# A helical minibinder against a Clostridium TetR-type protein

A cysteine sits at the centre of this binding site, on a helix it shares with a lysine, an aspartate and exposed phenylalanines. The target is an HTH tetR-type domain-containing protein from Clostridium, and the binder is a 63-residue miniprotein. All structures and binding outcomes here were computed, and none was measured.

Target: MSVEFKEAAITLFSKKGYSGTSVRDITRSLGITPAALYAHFGSKEELFLKVFTEGWDEILKEVKDIIISSEGKSYKDILHDIYRHYVTAYIKDKQRTIFLLRSVMFPPDELREKVLNIFQKSSSEFNVHIKEIFRGCIEGGIIKDFPIQEHEDIFYKFVDCFLFQITVTNKIITMDEIEKHWMFYWTLIENKH

Starting binder: SRFFELLRLLFRIAKEDPDVIEYAADKILEYVKKNPDSNDPKVILLKLMAQTLYDIAEFRRKQ

The two are predicted to dock like this:
């Protein structure tokens, strides 16, 4: 029951946005009453914030699993795996990723502060892991020696720009294109011979 | 905040026709050529932005 509410909400919020989705839209898609939804979540706002929070926390858990299973991999290969995971996860579940990206890029006016605070809180553990990877790459001399925060910013923007490109073109992305974009990014940040 | 400012700018430019998109990318690269420090994080970000715009324009021209 609760999973069905969340899935319906993600589908509608990704297609119509928060303000364009009514409680009736959600409950009608499930064949239930508005009272049933209110009994589980209290409000449209509460449902939105819950699916938003859980969506980011799920992505971060998946990345944490990649890092935990990375014994013996170089820092470059771990970062490459994280990038590849982000892109392939997007392709696999476009509705969830569109919902999450749209909500962060264009938060509902009435929810802006709450959405941005949740995003920052959810991403804080992820940022610790990414920071450690970049510290290792810098200490190993394999990437350009500028502040870790700039490396993080470049990496996040690299990933988000590529996901943005896929979204606005609606093109089918091949594994070759995923690797080509990785090589473009890596060439920009690596130390030259 | 700077993170979403770049994406919002890309979104506005990406709505344009391919010729306008490429013109914007060309202007970014003209600026990059005048400021050739490949170790500057800002130059790296501009190169990423320009490449994203070129890829979008190229795809739309082929459709």
């Amino acid at each position: 029951m609760s999973v069905e509410f969340k899935e319906a909400a993600i589908t509608l919020f990704s297609k119509k946005g928060y303000s364009g989705t009514s409680v009736r839209d959600i409950t009608r898609s499930l064949g239930i009453t508005p009272a049933a939804l209110y009994a589980h979540f209290g409000s449209k706002e509460e449902l939105f914030l819950k699916v938003f929070t859980e969506g980011w926390d799920e992505i971060l858990k998946e990345v944490k699993d990649i890092i935990i299973s990375s014994e013996g991999k170089s820092y470059k290969d771990i970062l490459h795996d994280i990038y590849r995971h982000y892109v392939t996860a997007y392709i696999k579940d476009k509705q969830r990723t569109i919902f999450l990206l749209r909500s962060v890029m264009f938060p509902p006016d009435e929810l802006r502060e709450k959405v941005l605070n949740i995003f920052q809180k959810s991403s804080s553990e992820f940022n610790v892991h990414i920071k450690e990877i970049f510290r290792g790459c810098i200490e190993g001399g394999i990437i350009k020696d500028f502040p870790i925060q700039e490396h993080e910013d470049i990496f996040y923007k690299f990933v988000d720009c590529f996901l943005f490109q896929i979204t606005v073109t609606n093109k089918i992305i091949t594994m070759d294109e995923i690797e080509k974009h990785w090589m473009f990014y890596w060439t920009l940040i690596e130390n030259k011979h | 905040s700077r993170f979403f400012e770049l994406l919002r700018l890309l979104f506005r430019i990406a709505k344009e026709d391919p010729d306008v998109i490429e013109y914007a990318a060309d202007k970014i690269l003209e600026y990059v050529k005048k400021n050739p420090d490949s170790n500057d994080p800002k130059v790296i970000l501009l190169k990423l932005m320009a490449q994203t715009l070129y890829d979008i324009a190229e795809f739309r021209r082929k459709q």

Residues numbered up to 63 belong to the binder, and those above 100 to the target. The binder met the site mainly through helices 1 and 3. Each mutant was built on the current lead, initially the starting design, and compared with it.

## Helix 1 and the ends of the site

The first mutant combined L7→E with R60→I. L7 lay against the target's M105, D160 and C161, while R60 only grazed V168. The pair was predicted to impair binding severely, and no reliable pose emerged. A carboxylate beside D160, in a partly nonpolar spot, seems the likelier problem, though the mutations were not tested separately.

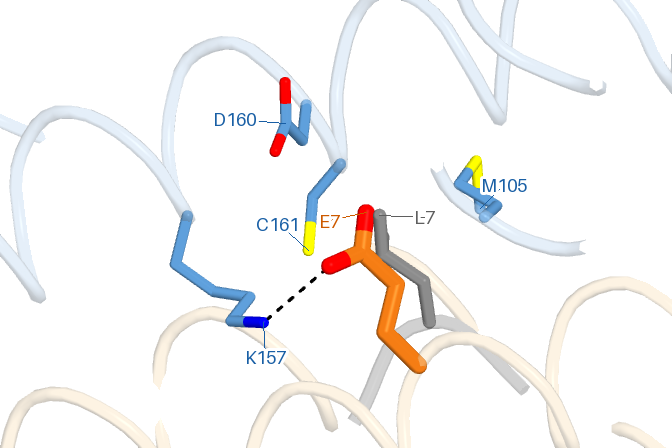
L7→E near target M105, K157, D160 and C161, with the old side chain gray, the new one orange and target residues blue. Throughout, dashed lines are the polar contacts of just the one model drawn; the text goes by what most predictions agree on, which may be fewer bonds.

Next came F11→I and I44→W. F11 touched the target's F106 and F164, and I44 nestled among F146, I154 and L188. This was a far poorer predicted binder, again without a trustworthy pose. Tryptophan may be too bulky for the space that isoleucine filled.

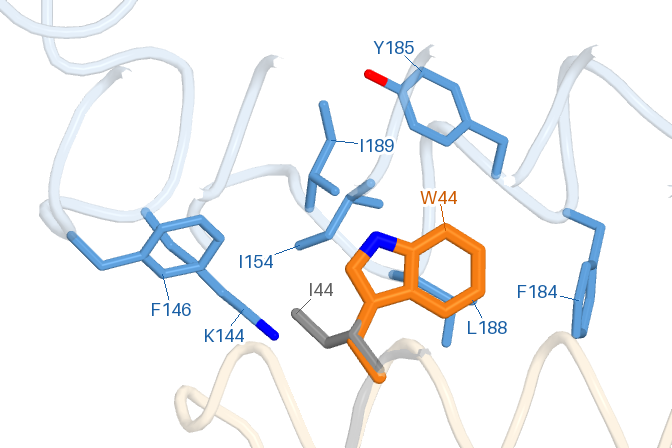
I44→W, laid onto the earlier design's pose, among target residues including F146, I154 and L188.

R2→Y and R8→E replaced two arginines. R2 had no consistent partner, but R8 hydrogen-bonded to the backbone of target M105. The mutant was expected to reduce affinity. Y2 stayed unengaged, E8 rested against F106, and the binder's K47 lost touch with L188. Trading a hydrogen bond for an acid beside an aromatic ring was probably unfavorable.

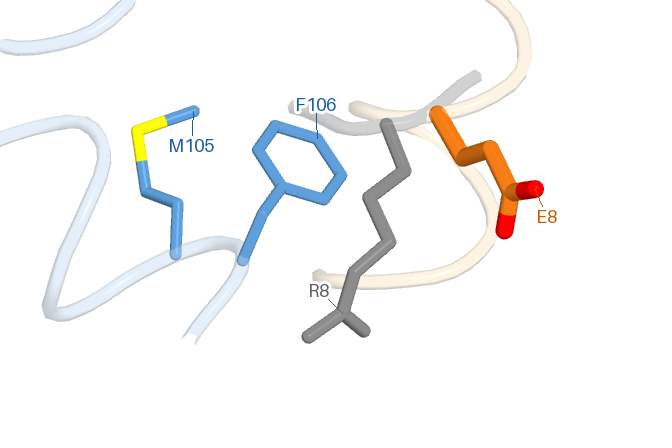
R8→E beside target M105 and F106.

F11→S removed the ring facing F106 and F164, and Q51→F added one where glutamine had touched F184. Predicted binding was about the same, so the lead stayed. S11 kept only F164, while F51 reached K180, H181 and F184, and the binder's D55 gained a salt bridge to K180. A loss at one end may have offset a gain at the other.

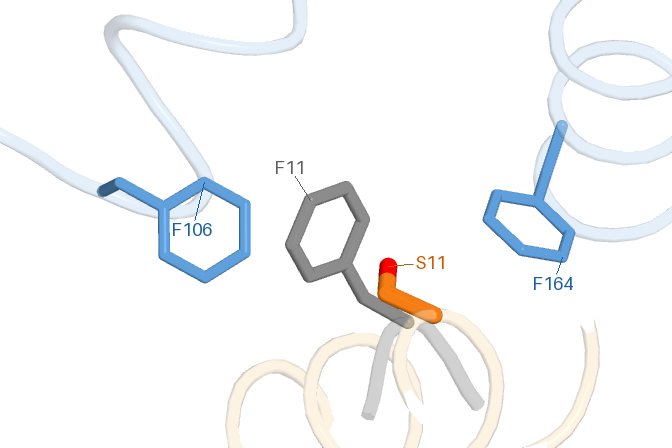
F11→S with target F106 and F164.

R8→Y and R60→Y changed the arginines that bonded to M105 and brushed V168. Together they were predicted to improve binding, and this mutant became the current lead. Y8 leaned on F106, and Y60 hydrogen-bonded to the backbone of V168. Helix 1 also resettled, with F4 gaining K157 and D160 and L7 leaving M105. A ring plausibly suits F106 better than glutamate did, but either tyrosine could account for the gain.

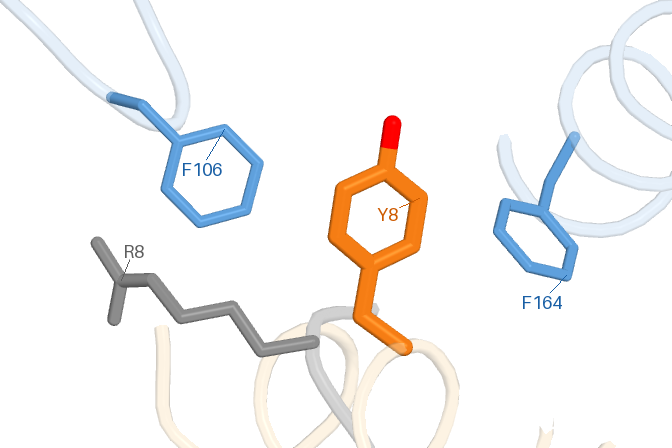
R8→Y near target F106 and F164, with the old binder laid onto the new pose.

In this lead, F4 spanned the target's M105, K157, D160 and C161, and L7 touched F164. Making F4→Q and L7→M was predicted to destabilize the complex substantially. M7 still met F164, but Q4 offered just a hydrogen bond to D160, and the binder's I56 lost T169. One polar bond probably could not replace the ring's broad coverage.

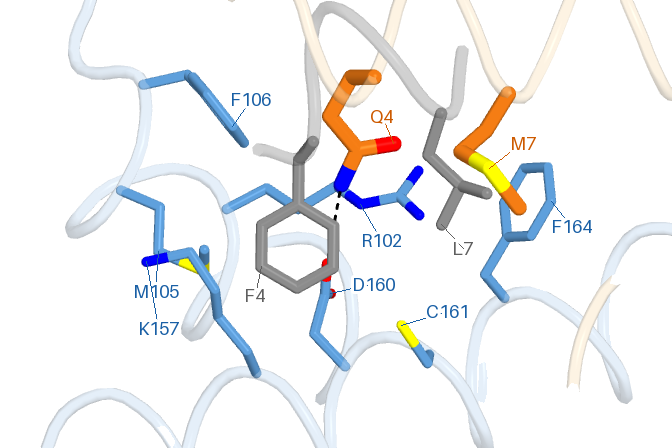
F4→Q and L7→M among target residues including M105, K157, D160, C161 and F164.

## Helix 3 and the hydrophobic patch

E5→H altered a residue at the fringe of F106, and L48→N one that lay against F158, F184 and L188. The pair was expected to reduce affinity sharply, and the binder could not be placed with confidence. Burying a polar amide among those nonpolar side chains is the more plausible cause.

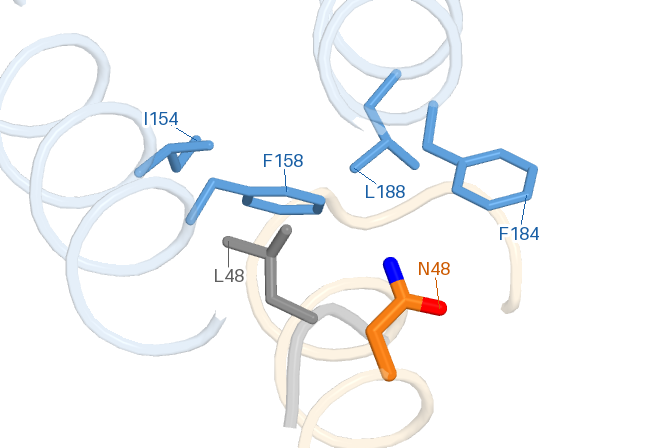
L48→N facing target I154, F158, F184 and L188.

The next mutant carried L45→K and F59→I. L45 touched I154 and K157, and F59 covered T169 and K171. Predicted affinity hardly moved, and neither mutation was kept. K45 held the old contacts and formed salt bridges with E150 and D153, while I59 added Q165. Exposed salt bridges often yield little, since water competes for the charges.

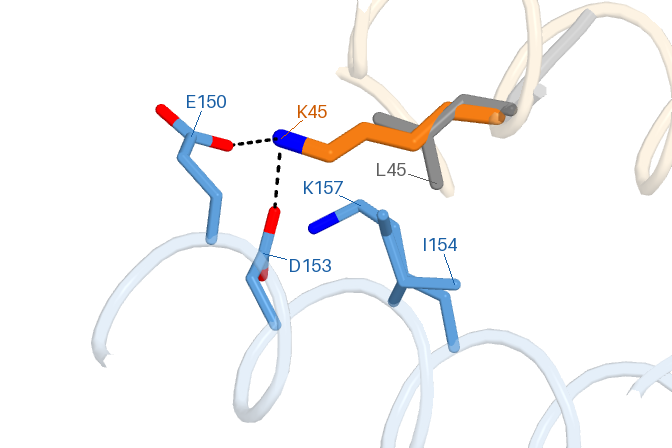
L45→K with target E150, D153, I154 and K157.

K47→L and D55→N each removed a charge, from a lysine resting on L188 and an aspartate hydrogen-bonded to Q165. The result was a better predicted binder and took over as the current lead. L47 still touched L188, and N55 kept the bond to Q165. The contacts do not explain the gain, though neutral side chains may be cheaper to bury here.

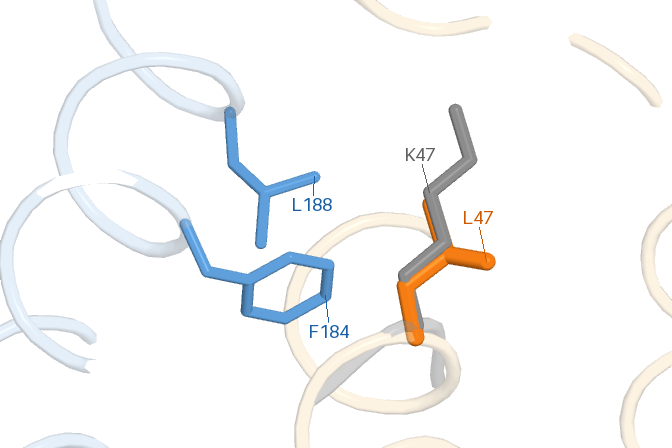
K47→L beside target F184 and L188.

L45→K returned with L48→A, changing the leucine by I154 and K157 and the one by F158, F184 and L188. This combination was predicted to impair binding badly. K45 made its salt bridges again, but A48 reached only F158, and the binder's F4 slipped off K157 and C161. Since K45 had been tolerated with another partner, the cavity left by alanine is the main suspect.

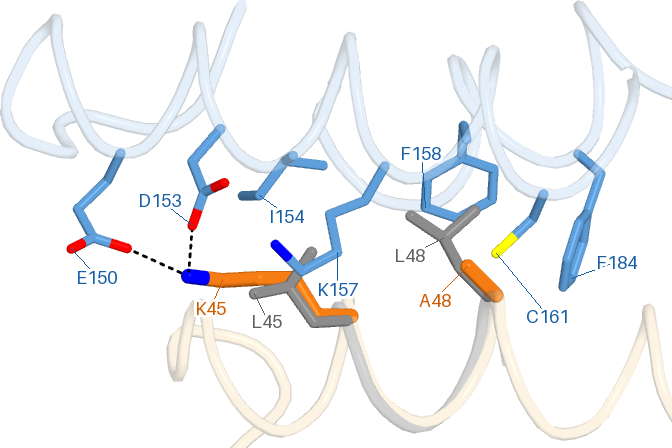
L45→K and L48→A with target residues including E150, D153, F158 and F184.

L10→I changed a residue by then lacking steady target contact, and Q51→H one that touched F184. The pair was predicted to stabilize the complex, and both mutations entered the current lead. I10 remained unengaged, H51 lay against F184, and L48 shifted from F184 and L188 toward K157 and C161. Histidine's ring may suit F184, but phenylalanine here had brought no net gain alongside F11→S, so the cause is uncertain.

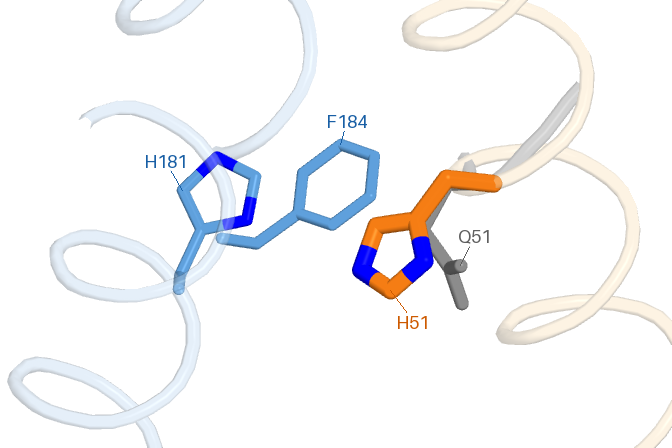
Q51→H next to target H181 and F184.

## The target's lysines and the binder's loop

F3→D and L45→D placed acids around the target's K157. F3 had touched K157 and C161, and L45 had touched I154 and K157. The mutant was a much poorer predicted binder. Both aspartates formed salt bridges with K157, but they gave up C161 and I154. This lysine seems more useful for its hydrocarbon stem than for its charge.

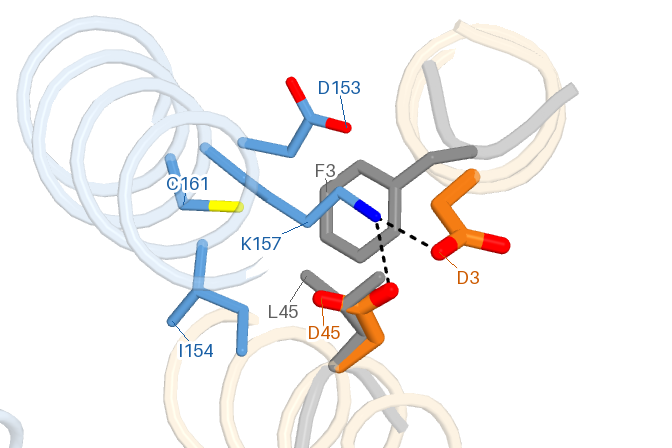
L45→D and F3→D around target D153, I154, K157 and C161.

R12→E and D40→S involved residues with no regular target partners. Binding was predicted to be essentially unchanged, and the lead stood. E12 stayed clear of the target, S40 skimmed F146, and the binder's N39 met K144. L48 swung back to F184 and L188. Both mutated positions appear peripheral.

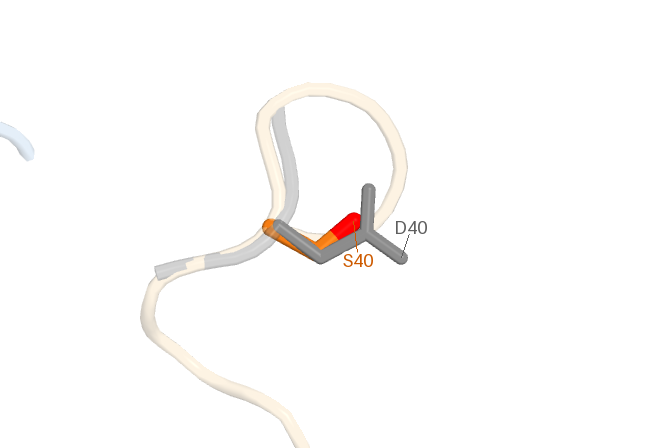
D40→S, with no target residue close enough to be drawn.

S38→P changed a loop residue whose backbone hydrogen-bonded to K144, and F59→E replaced the ring over T169 and K171. Expected affinity stayed level, so neither was carried forward. P38 preserved the backbone bond, and E59 kept both neighbors while adding a salt bridge to K171. Having accepted isoleucine too, position 59 looks permissive.

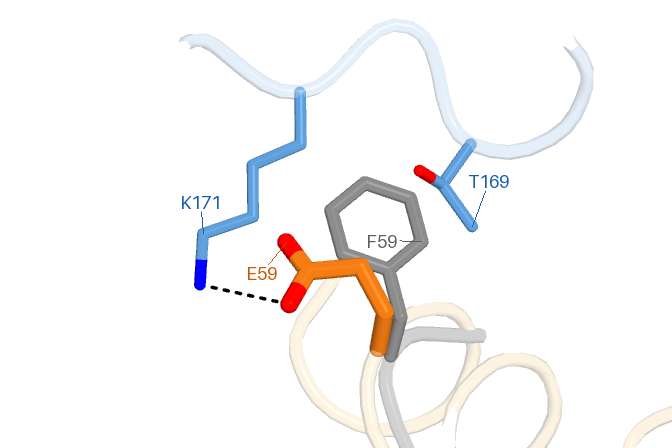
F59→E with target T169 and K171.

F3→D was then paired with D40→S, again altering the ring on K157 and C161 and the unengaged loop aspartate. This was predicted to destabilize the complex greatly. D3 touched K157 but lost C161, as did L48, and a new hydrogen bond from N39 to K144 did not compensate. With D40→S apparently harmless earlier, losing F3 is the likely reason.

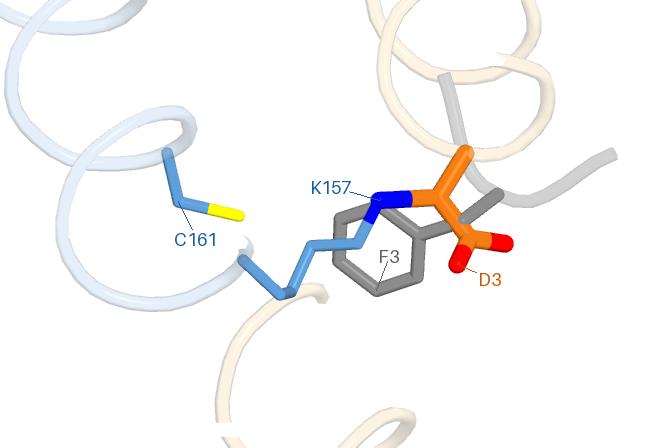
F3→D beside target K157 and C161.

I44→L reshaped the side chain among F146, I154 and L188, while N55→A trimmed the one against Q165. The pair was expected to reduce affinity steeply. L44 kept the same neighbors, but A55 scarcely reached Q165, and the binder's I56 lost Q165 and T169. That end of helix 3 may have loosened, though leucine could also fit less well than isoleucine.

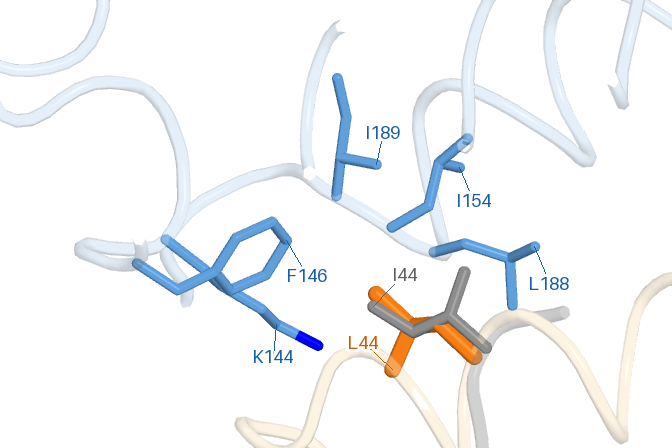
I44→L among target residues including F146, I154 and L188.

## What this target wants

The best design overall carried R8→Y, L10→I, K47→L, Q51→H, D55→N and R60→Y. It was a far better predicted binder than the start, with a confidently modelled interface.

Final binder: SRFFELLYLIFRIAKEDPDVIEYAADKILEYVKKNPDSNDPKVILLLLMAHTLYNIAEFYRKQ

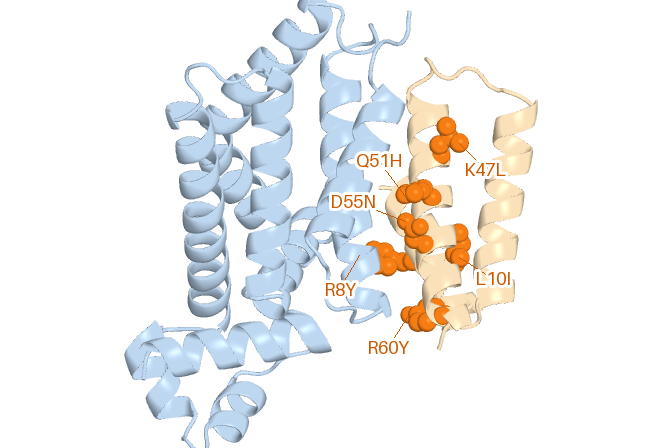
The final complex, with the target pale blue, the binder pale orange and side chains that differ from the start as orange spheres.

Mutations came in pairs, so lessons about single positions are inferences. On helix 1, the predictions favor aromatic rings at 3 and 4, covering the target's K157 and C161, a nonpolar residue at 7 against F164, and tyrosine at 8 by F106.

On helix 3, they favor isoleucine at 44 and leucine at 48 to fill the patch formed by the target's F146, I154, F158 and L188. Leucine at 47, histidine at 51, asparagine at 55 against Q165 and tyrosine at 60 by V168 all arrived in improved mutants. Positions 12, 38, 40 and 59 appear tolerant.

The predictions disfavor acids at 3, 7 and 8, small or polar replacements at 4 and 48, and probably extra bulk at 44. New salt bridges never came with a clear predicted gain, and they appear to be a poor exchange for nonpolar contact around the target's C161.